Target, an endosialidase from Eubacteriales (possibly a single domain of it): MSIMYRRIKMSVINDLINIESDSLDFGNYELATKTKKDGIEYKGDIYKIKTFNEITKLEKNGMFVYESVPGTTVHGFRSSEEDVSFIVEGTETSSITLELEPETDYKIHIDDIYVGKNKTNLGGKLSISVDLEPGREVKVDVRKAFD

Starting binder, a 126-residue nanobody (VHH): QVQLQESGGGLVQPGSSLRLSCAASGFTFSSYAIHWVRQAPGKGPEWVSIIFSRGGKTNYATSVKGRFSISRDNPSKTLYLQMNSLRPEDSAVYYCARGVVAIGGELDGLNAFAYRGQGTQVTVSS

Structure prediction before any mutation:
Amino acid sequence: MSIMYRRIKMSVINDLINIESDSLDFGNYELATKTKKDGIEYKGDIYKIKTFNEITKLEKNGMFVYESVPGTTVHGFRSSEEDVSFIVEGTETSSITLELEPETDYKIHIDDIYVGKNKTNLGGKLSISVDLEPGREVKVDVRKAFD
Amino acid sequence: QVQLQESGGGLVQPGSSLRLSCAASGFTFSSYAIHWVRQAPGKGPEWVSIIFSRGGKTNYATSVKGRFSISRDNPSKTLYLQMNSLRPEDSAVYYCARGVVAIGGELDGLNAFAYRGQGTQVTVSS
Repeated sequence: MSIMYRRIKMSVINDLINIESDSLDFGNYELATKTKKDGIEYKGDIYKIKTFNEITKLEKNGMFVYESVPGTTVHGFRSSEEDVSFIVEGTETSSITLELEPETDYKIHIDDIYVGKNKTNLGGKLSISVDLEPGREVKVDVRKAFD
Repeated sequence: QVQLQESGGGLVQPGSSLRLSCAASGFTFSSYAIHWVRQAPGKGPEWVSIIFSRGGKTNYATSVKGRFSISRDNPSKTLYLQMNSLRPEDSAVYYCARGVVAIGGELDGLNAFAYRGQGTQVTVSS
């Protein structure tokens, strides 16, 4: 086995959601049936995860903050008032929807490359599509634009 | 290698219809969403439509919704864009593309496209 296995292989989250030091890991797109886990306390909030091959959805205090169709696995999920960032893995193009501030412009970086700007709708939703394939992680950064 | 090749463009009058095709090779076509993007002279690229790999779900830019229809034929690895009720402002080079990010948003040039074809010119004028 080479050192490359350590760096290039991301694993699904078998416990559905794990708390890292300053982030969340969640999602298992390999599951054949929808699987849920709730009551997860992190930084004063209560989280619920719902995940399998067709969807991954993270809720914070009853409101979703991340949804993908089809399912994905997410590592290093961090959010603040100004940005959301994470690393995502899956098997095919995924539609990812985030809940952010309503009617607000956000700049989007993929693998540290600026790709464009999008405005959230009245409900605060911002959707992107990301090409995913087995064995490849994609870094996503969504930052509030202050222009 | 990933290859995409657009065809079917031309010069047409306002109100006409046109059907664009995109032949794909070098990747598992059925596993990826494919987009149509267009670029008019002197303007940045504009996202037009997406068709997802699962379930045939589609979405469109507001400027074309109700007039354009995206479809795919996975066995022949071919993507289509049916354009009806064409207007002069639809004039552009049309690209089929894979790896487009952000639906309905502002694109930063072609950085949002991992792969695209050479494009096909559509010109709508009287």

The site combines strands and loops. The target's strands offer hydrophobic side chains (Ile108, Ile110, Val115, Ile128) alongside small polar ones (Ser95, Ser127, Ser129), while its loops carry Thr93 and the acidic Glu92, Asp131 and Glu133. The binder's CDR1 and CDR2 sit mainly against the loops, and CDR3 reaches across the strands. Numbering is sequential along each chain and follows no antibody scheme. Nothing here is measured: structures and effects on binding are all computed.

## Design 1: F52T

F52T, in CDR2, ranks lower than the starting design. The binder's Phe52 rests against target Ser95, and with threonine in its place the model cannot settle on a bound arrangement. A short, branched side chain probably fails to cover the surface that the ring does. The start remains the running best.

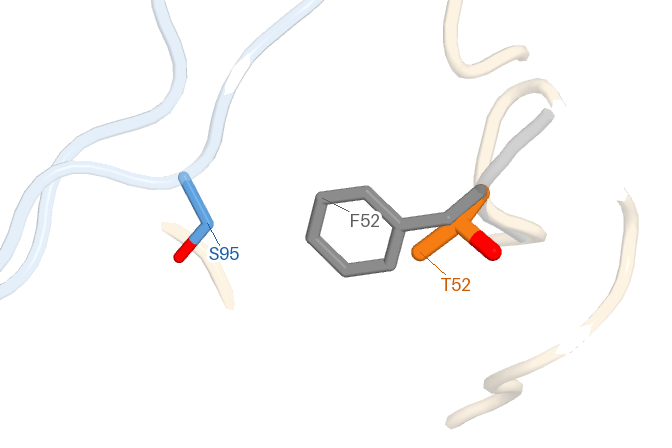
F52T beside target Ser95, with the old side chain in gray, the new one in orange and target residues in blue. Dashes in these pictures mark polar contacts in a single prediction; only those that persist from model to model count as bonds in the text.

## Design 2: E106K

Predicted affinity is about unchanged with E106K, in CDR3. The binder's Glu106 makes a backbone-to-backbone hydrogen bond with target Lys117, whereas Lys106 holds no lasting contact. Binder Asp108 trades its Tyr114 packing and Val115 hydrogen bond for contact with target Gly116, and binder Arg54 leaves target Pro70. This stretch of CDR3 seems to tolerate both charge reversal and some rearrangement. Glu106 stays.

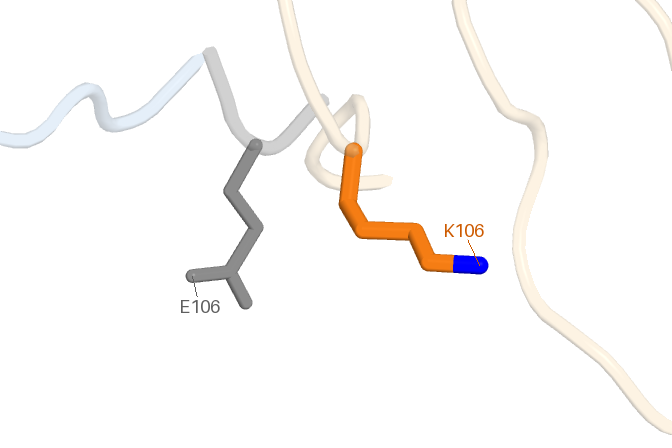
E106K, with the old binder laid onto the new pose and no target residue near enough to draw.

## Design 3: R98Y

With R98Y, at the base of CDR3, predicted affinity decreases. The binder's Arg98 forms a salt bridge with target Asp131, which a neutral tyrosine cannot reproduce. The variant has no reliable pose, so loss of the charge pair cannot be told apart from a change in how the loop is supported. Arg98 is kept.

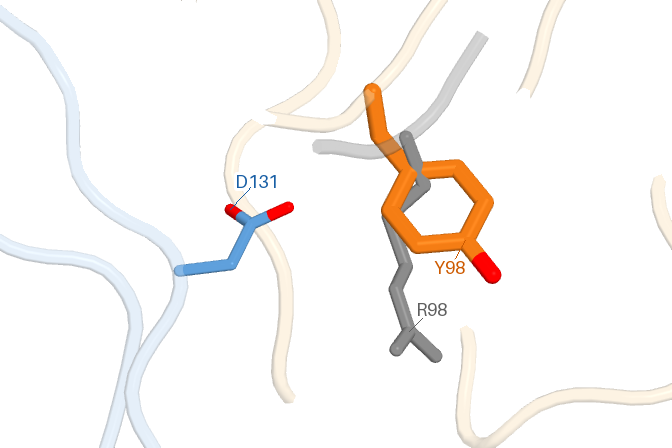
R98Y, shown with target Asp131.

## Design 4: A33P

The CDR1 variant A33P is predicted to bind more weakly. Binder Ala33 touches target Thr93 and hydrogen-bonds to it through the backbone. Proline has no amide hydrogen to donate and adds a rigid ring, either of which could spoil this close approach, though the modelled complex is too uncertain to confirm it. The substitution is dropped.

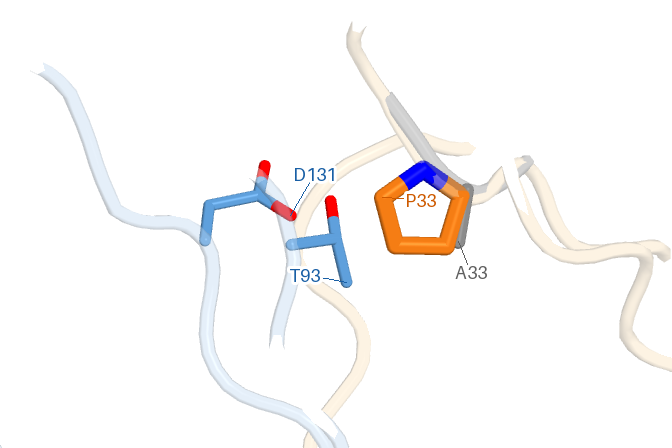
A33P laid onto the earlier design's pose, with target Thr93 and Asp131.

## Design 5: V100K

V100K, in CDR3, ranks below the running best. The binder's Val100 hydrogen-bonds to target Ser129 through its backbone, and the lysine variant cannot be placed with confidence. A long, charged side chain may be hard to accommodate so near target Ile110. The starting design carries on.

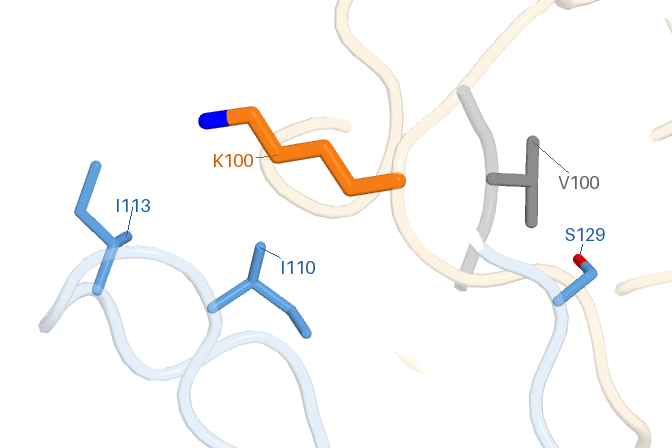
V100K superimposed on the earlier design's pose, with target Ile110, Ile113 and Ser129.

## Design 6: A33G

Predicted affinity increases greatly with A33G. The binder's Gly33 gives up alanine's packing against target Thr93 but keeps the backbone hydrogen bond. Around it, binder Ser31 gains a backbone-to-backbone bond with Thr93, and binder Phe52 gains contact with target Thr93 and Ser94. Farther off, binder Asp108 loses its bond to target Val115.

Removing the methyl group plausibly lets CDR1 and CDR2 settle closer to the target, so the benefit appears at neighbouring residues. This design becomes the running best.

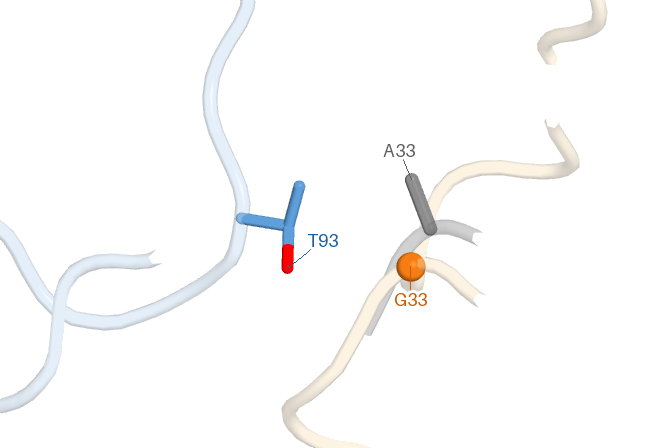
A33G, shown with target Thr93.

## Design 7: S31D

S31D, in CDR1, ranks far lower than the A33G design. The backbone bond from binder Ser31 to target Thr93 disappears, and Asp31 only grazes target Glu92 and Thr93. Binder Arg54 also loses a hydrogen bond to target Asn53, and contacts gained in CDR3 do not compensate. Repulsion between the new carboxylate and Glu92 is a likely cause. The substitution is not kept.

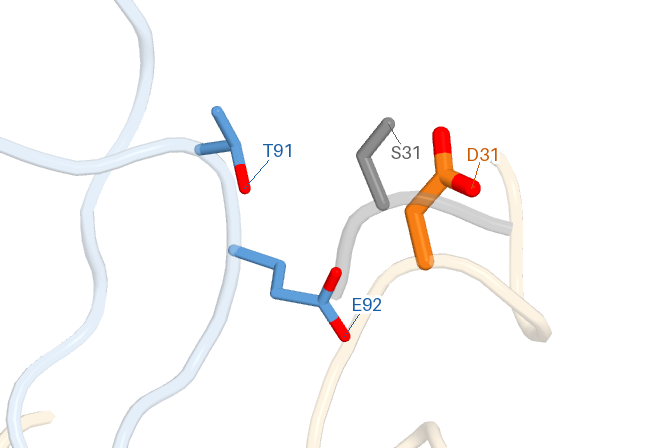
S31D near target Thr91 and Glu92.

## Design 8: I103R

The CDR3 substitution I103R makes predicted affinity much lower. Binder Ile103 nestles among target Ile108, Val115, Gly116, Asn118 and Ile128. Arginine keeps the backbone bond to Asn118 and adds hydrogen bonds to target Ser95 and Ser127, but it abandons that packing, and CDR1 and CDR2 lose contacts too. New polar bonds appear to be a poor exchange for covering a largely hydrophobic patch. Ile103 stays.

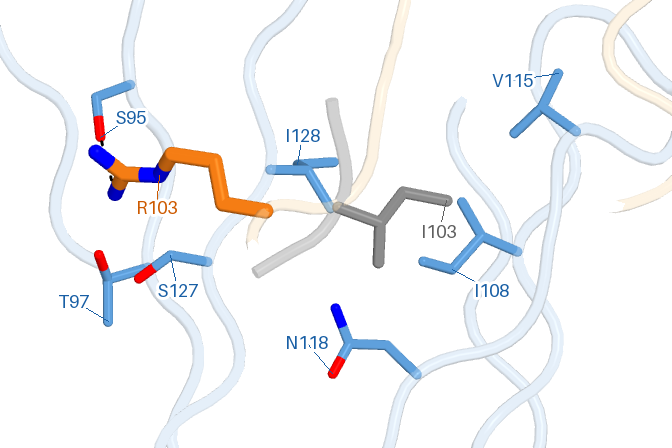
I103R among target Ser95, Ile108, Val115, Asn118, Ser127 and Ile128.

## Design 9: A102H

With A102H, also in CDR3, the nanobody is predicted to bind far more weakly. Binder Ala102 pairs its backbone with that of target Ser129. Histidine loses this pairing, lies against target Ile108 and the stretch from Val115 to Asn118, and bonds to the backbone of Lys117. Despite these added contacts, the ring may pull the loop out of register or crowd the patch used by binder Ile103. Ala102 is retained.

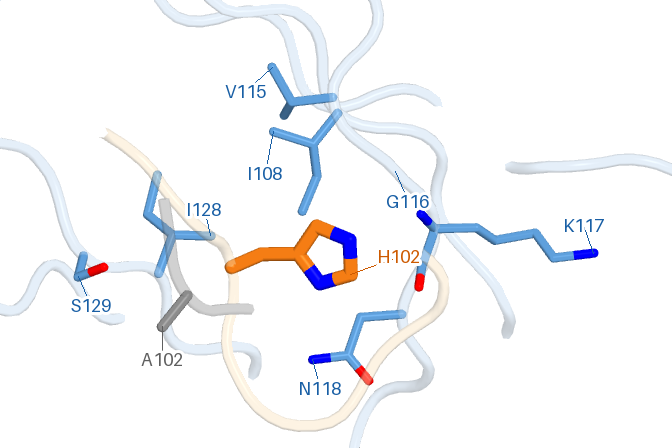
A102H with target Ile108, Val115 through Asn118, Ile128 and Ser129.

## Design 10: S53R

Predicted affinity decreases sharply with S53R, in CDR2. Binder Ser53 hydrogen-bonds to target Glu92, and arginine replaces that bond with packing and a salt bridge. However, binder Ser31 loses its bond to target Thr93, and binder Arg54 loses target Asn53 and Pro70. The charge suits the site, but the bulk seems to displace its neighbours. Ser53 stays.

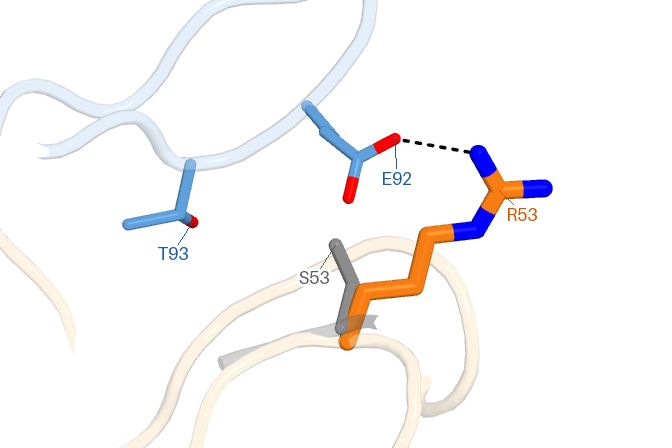
S53R beside target Glu92 and Thr93.

## Design 11: R54H

R54H, at the next CDR2 position, ranks about level with the running best. Binder Arg54 forms a salt bridge with target Glu92, touches Pro70 and bonds to the backbone of Asn53. Histidine keeps Pro70 and otherwise turns to target Val69, contacting it and bonding to its backbone. The two sets of contacts seem roughly equivalent, which suggests that this salt bridge is dispensable. Arg54 is carried forward.

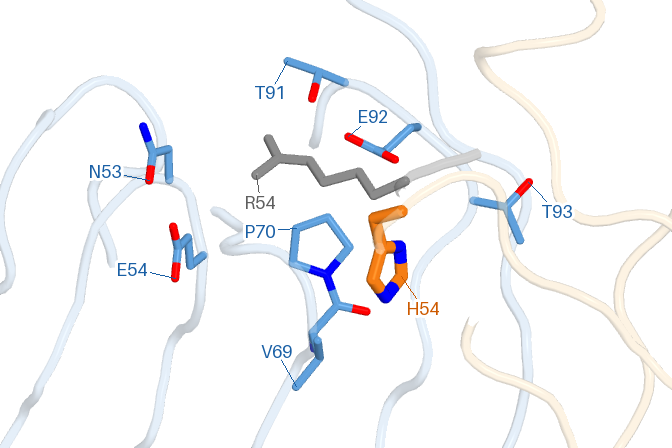
R54H with target Asn53, Val69, Pro70, Glu92 and their neighbours.

## Design 12: G104T

Predicted affinity is lower for G104T, in CDR3. Binder Gly104 shares a backbone hydrogen bond with target Ser127, while threonine makes no persistent contact. The adjacent Ile103 also loses its bond to target Asn118. Glycine may permit a loop shape that a branched residue resists, and it stays in the running best.

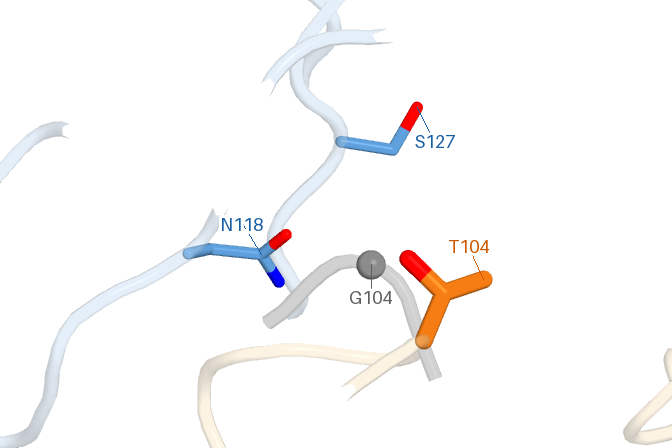
G104T, shown with target Asn118 and Ser127.

## Design 13: V101K

The CDR3 variant V101K ranks much lower. Lysine lies against target Ile110 and Val115 just as binder Val101 does, so the local contacts do not explain the drop. Elsewhere, binder Ser31 loses its bond to target Thr93 and binder Asp108 regains one to Val115. One possible cost is holding a charge against hydrophobic side chains. Val101 is kept.

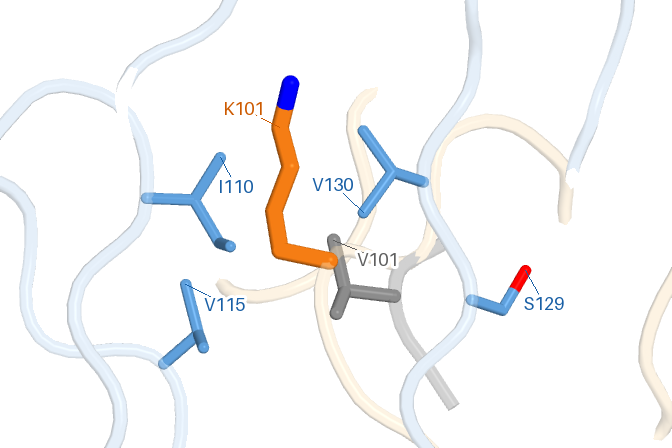
V101K with target Ile110, Val115, Ser129 and Val130.

## Design 14: F52A

F52A brings a large decrease in predicted affinity. In the running best, the binder's Phe52 spans target Thr93, Ser94, Ser95 and Ser129, and with alanine no dependable complex emerges. As with threonine earlier, the likely problem is the loss of a broad, flat surface, here bridging two segments of the target. Phe52 stays.

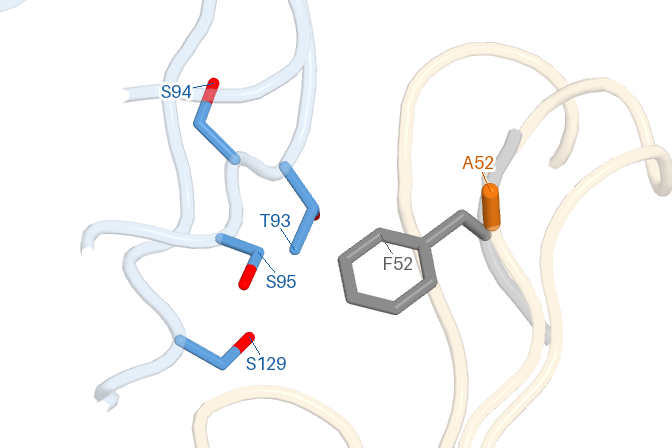
F52A with target Thr93, Ser94, Ser95 and Ser129.

## Design 15: G33M

G33M is predicted to bind much more weakly. Binder Gly33 meets target Thr93 through a backbone hydrogen bond, and the methionine variant yields no trustworthy pose to compare. Glycine outranks alanine, and both proline and methionine fare poorly, which suggests very little room for a side chain here. The A33G design remains the running best.

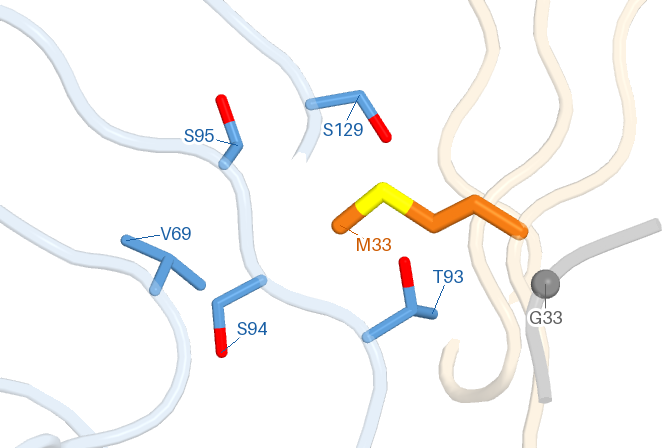
G33M with target Val69, Thr93 through Ser95, and Ser129.

## Design 16: S31R

S31R ranks higher than the running best. Binder Arg31 preserves serine's backbone bond with target Thr93 and adds a hydrogen bond to the backbone of target Thr91, while binder Val101 picks up target Ile128. No new salt bridge appears, but the contrast with aspartate suggests that positive charge suits this acidic loop. The running best is now S31R+A33G.

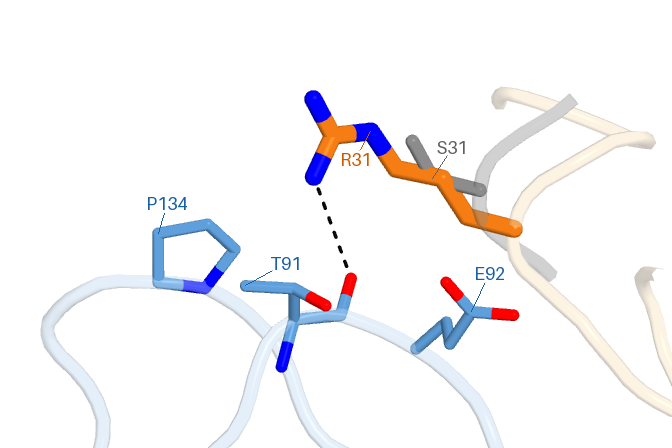
S31R near target Thr91, Glu92 and Pro134.

## Design 17: V100S

With V100S, predicted affinity increases. In the running best, binder Val100 only brushes target Ser129, whereas serine contacts target Ile110 and bonds to the backbone of Asp131. CDR3 also rearranges: Ala102 reaches target Ile108, and Ile103 gains a backbone bond with target Ser127 and contact with Ser129. In exchange, binder Arg98 loses its salt bridge to Asp131, and binder Val101 leaves target Ile110 and Val115.

A small polar residue may seat the loop in a way that valine and lysine cannot. S31R+A33G+V100S becomes the running best.

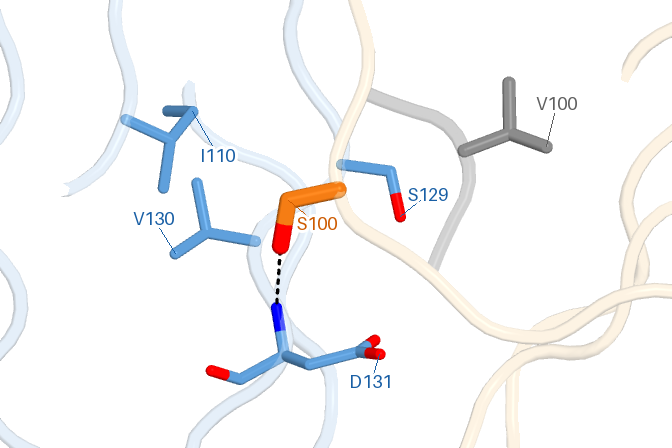
V100S with target Ile110, Ser129, Val130 and Asp131.

## Design 18: F52L

F52L has lower predicted affinity than the running best. Where binder Phe52 covers target Thr93, Ser94, Ser95 and Ser129, leucine makes only glancing contact with target Val69, Thr93 and Ser95. Binder Ala102 also loses target Ile108. Hydrophobicity alone seems insufficient without the ring's size and shape, and Phe52 is retained.

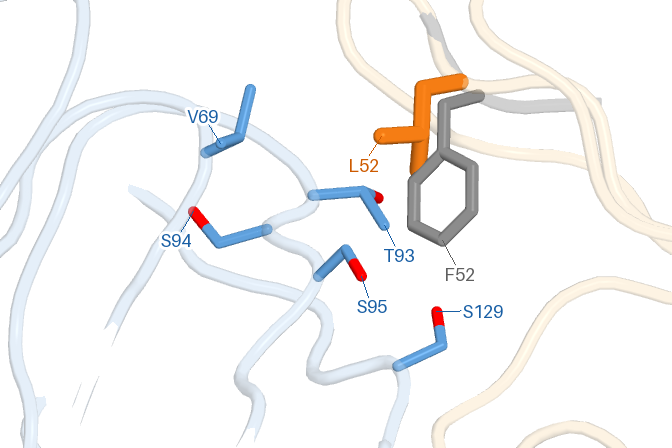
F52L with target Val69, Thr93, Ser94, Ser95 and Ser129.

## The overall best and what the target favors

The best design of the series is S31R+A33G+V100S, which ranks far higher than the start and has a confidently predicted interface.

Its sequence: QVQLQESGGGLVQPGSSLRLSCAASGFTFSRYGIHWVRQAPGKGPEWVSIIFSRGGKTNYATSVKGRFSISRDNPSKTLYLQMNSLRPEDSAVYYCARGSVAIGGELDGLNAFAYRGQGTQVTVSS

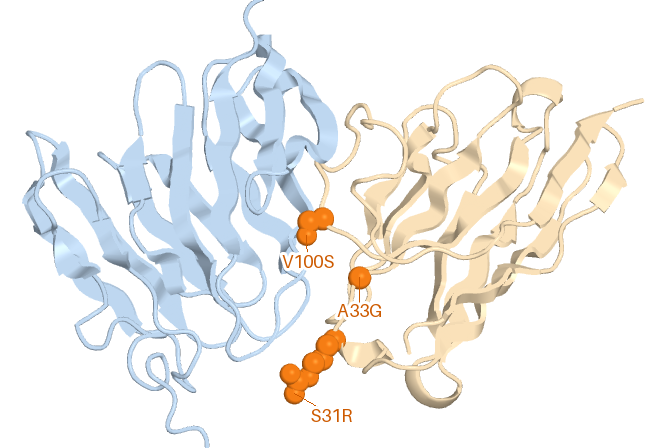
The whole final complex, with the target in pale blue, the binder in pale orange and side chains that differ from the start as orange spheres.

Around target Thr93, the predictions favor a close fit by CDR1 and CDR2. On the binder, that means glycine at 33, an aromatic phenylalanine at 52, a small hydrogen-bonding serine at 53 facing target Glu92, and arginine at 31. Binder Tyr32 contacts target Asp131 and Glu133, though no substitution tests its importance.

Along the target's strands, they favor a CDR3 that pairs through its backbone and covers the hydrophobic surface: small, polar Ser100, nonpolar Val101, compact Ala102, hydrophobic Ile103 and flexible Gly104. Arginine is preferred to tyrosine at binder position 98, although its salt bridge is absent from the final model. Binder positions 54 and 106 look more forgiving, each on the evidence of one substitution.

The predictions disfavor an acidic residue at binder position 31, added bulk at 33, 53, 102 or 104, loss of the ring at 52, and long, positively charged side chains at 100, 101 or 103. Even beside acidic loops, an added salt bridge or hydrogen bond is not expected to help if it disturbs the close fit of the residues around it.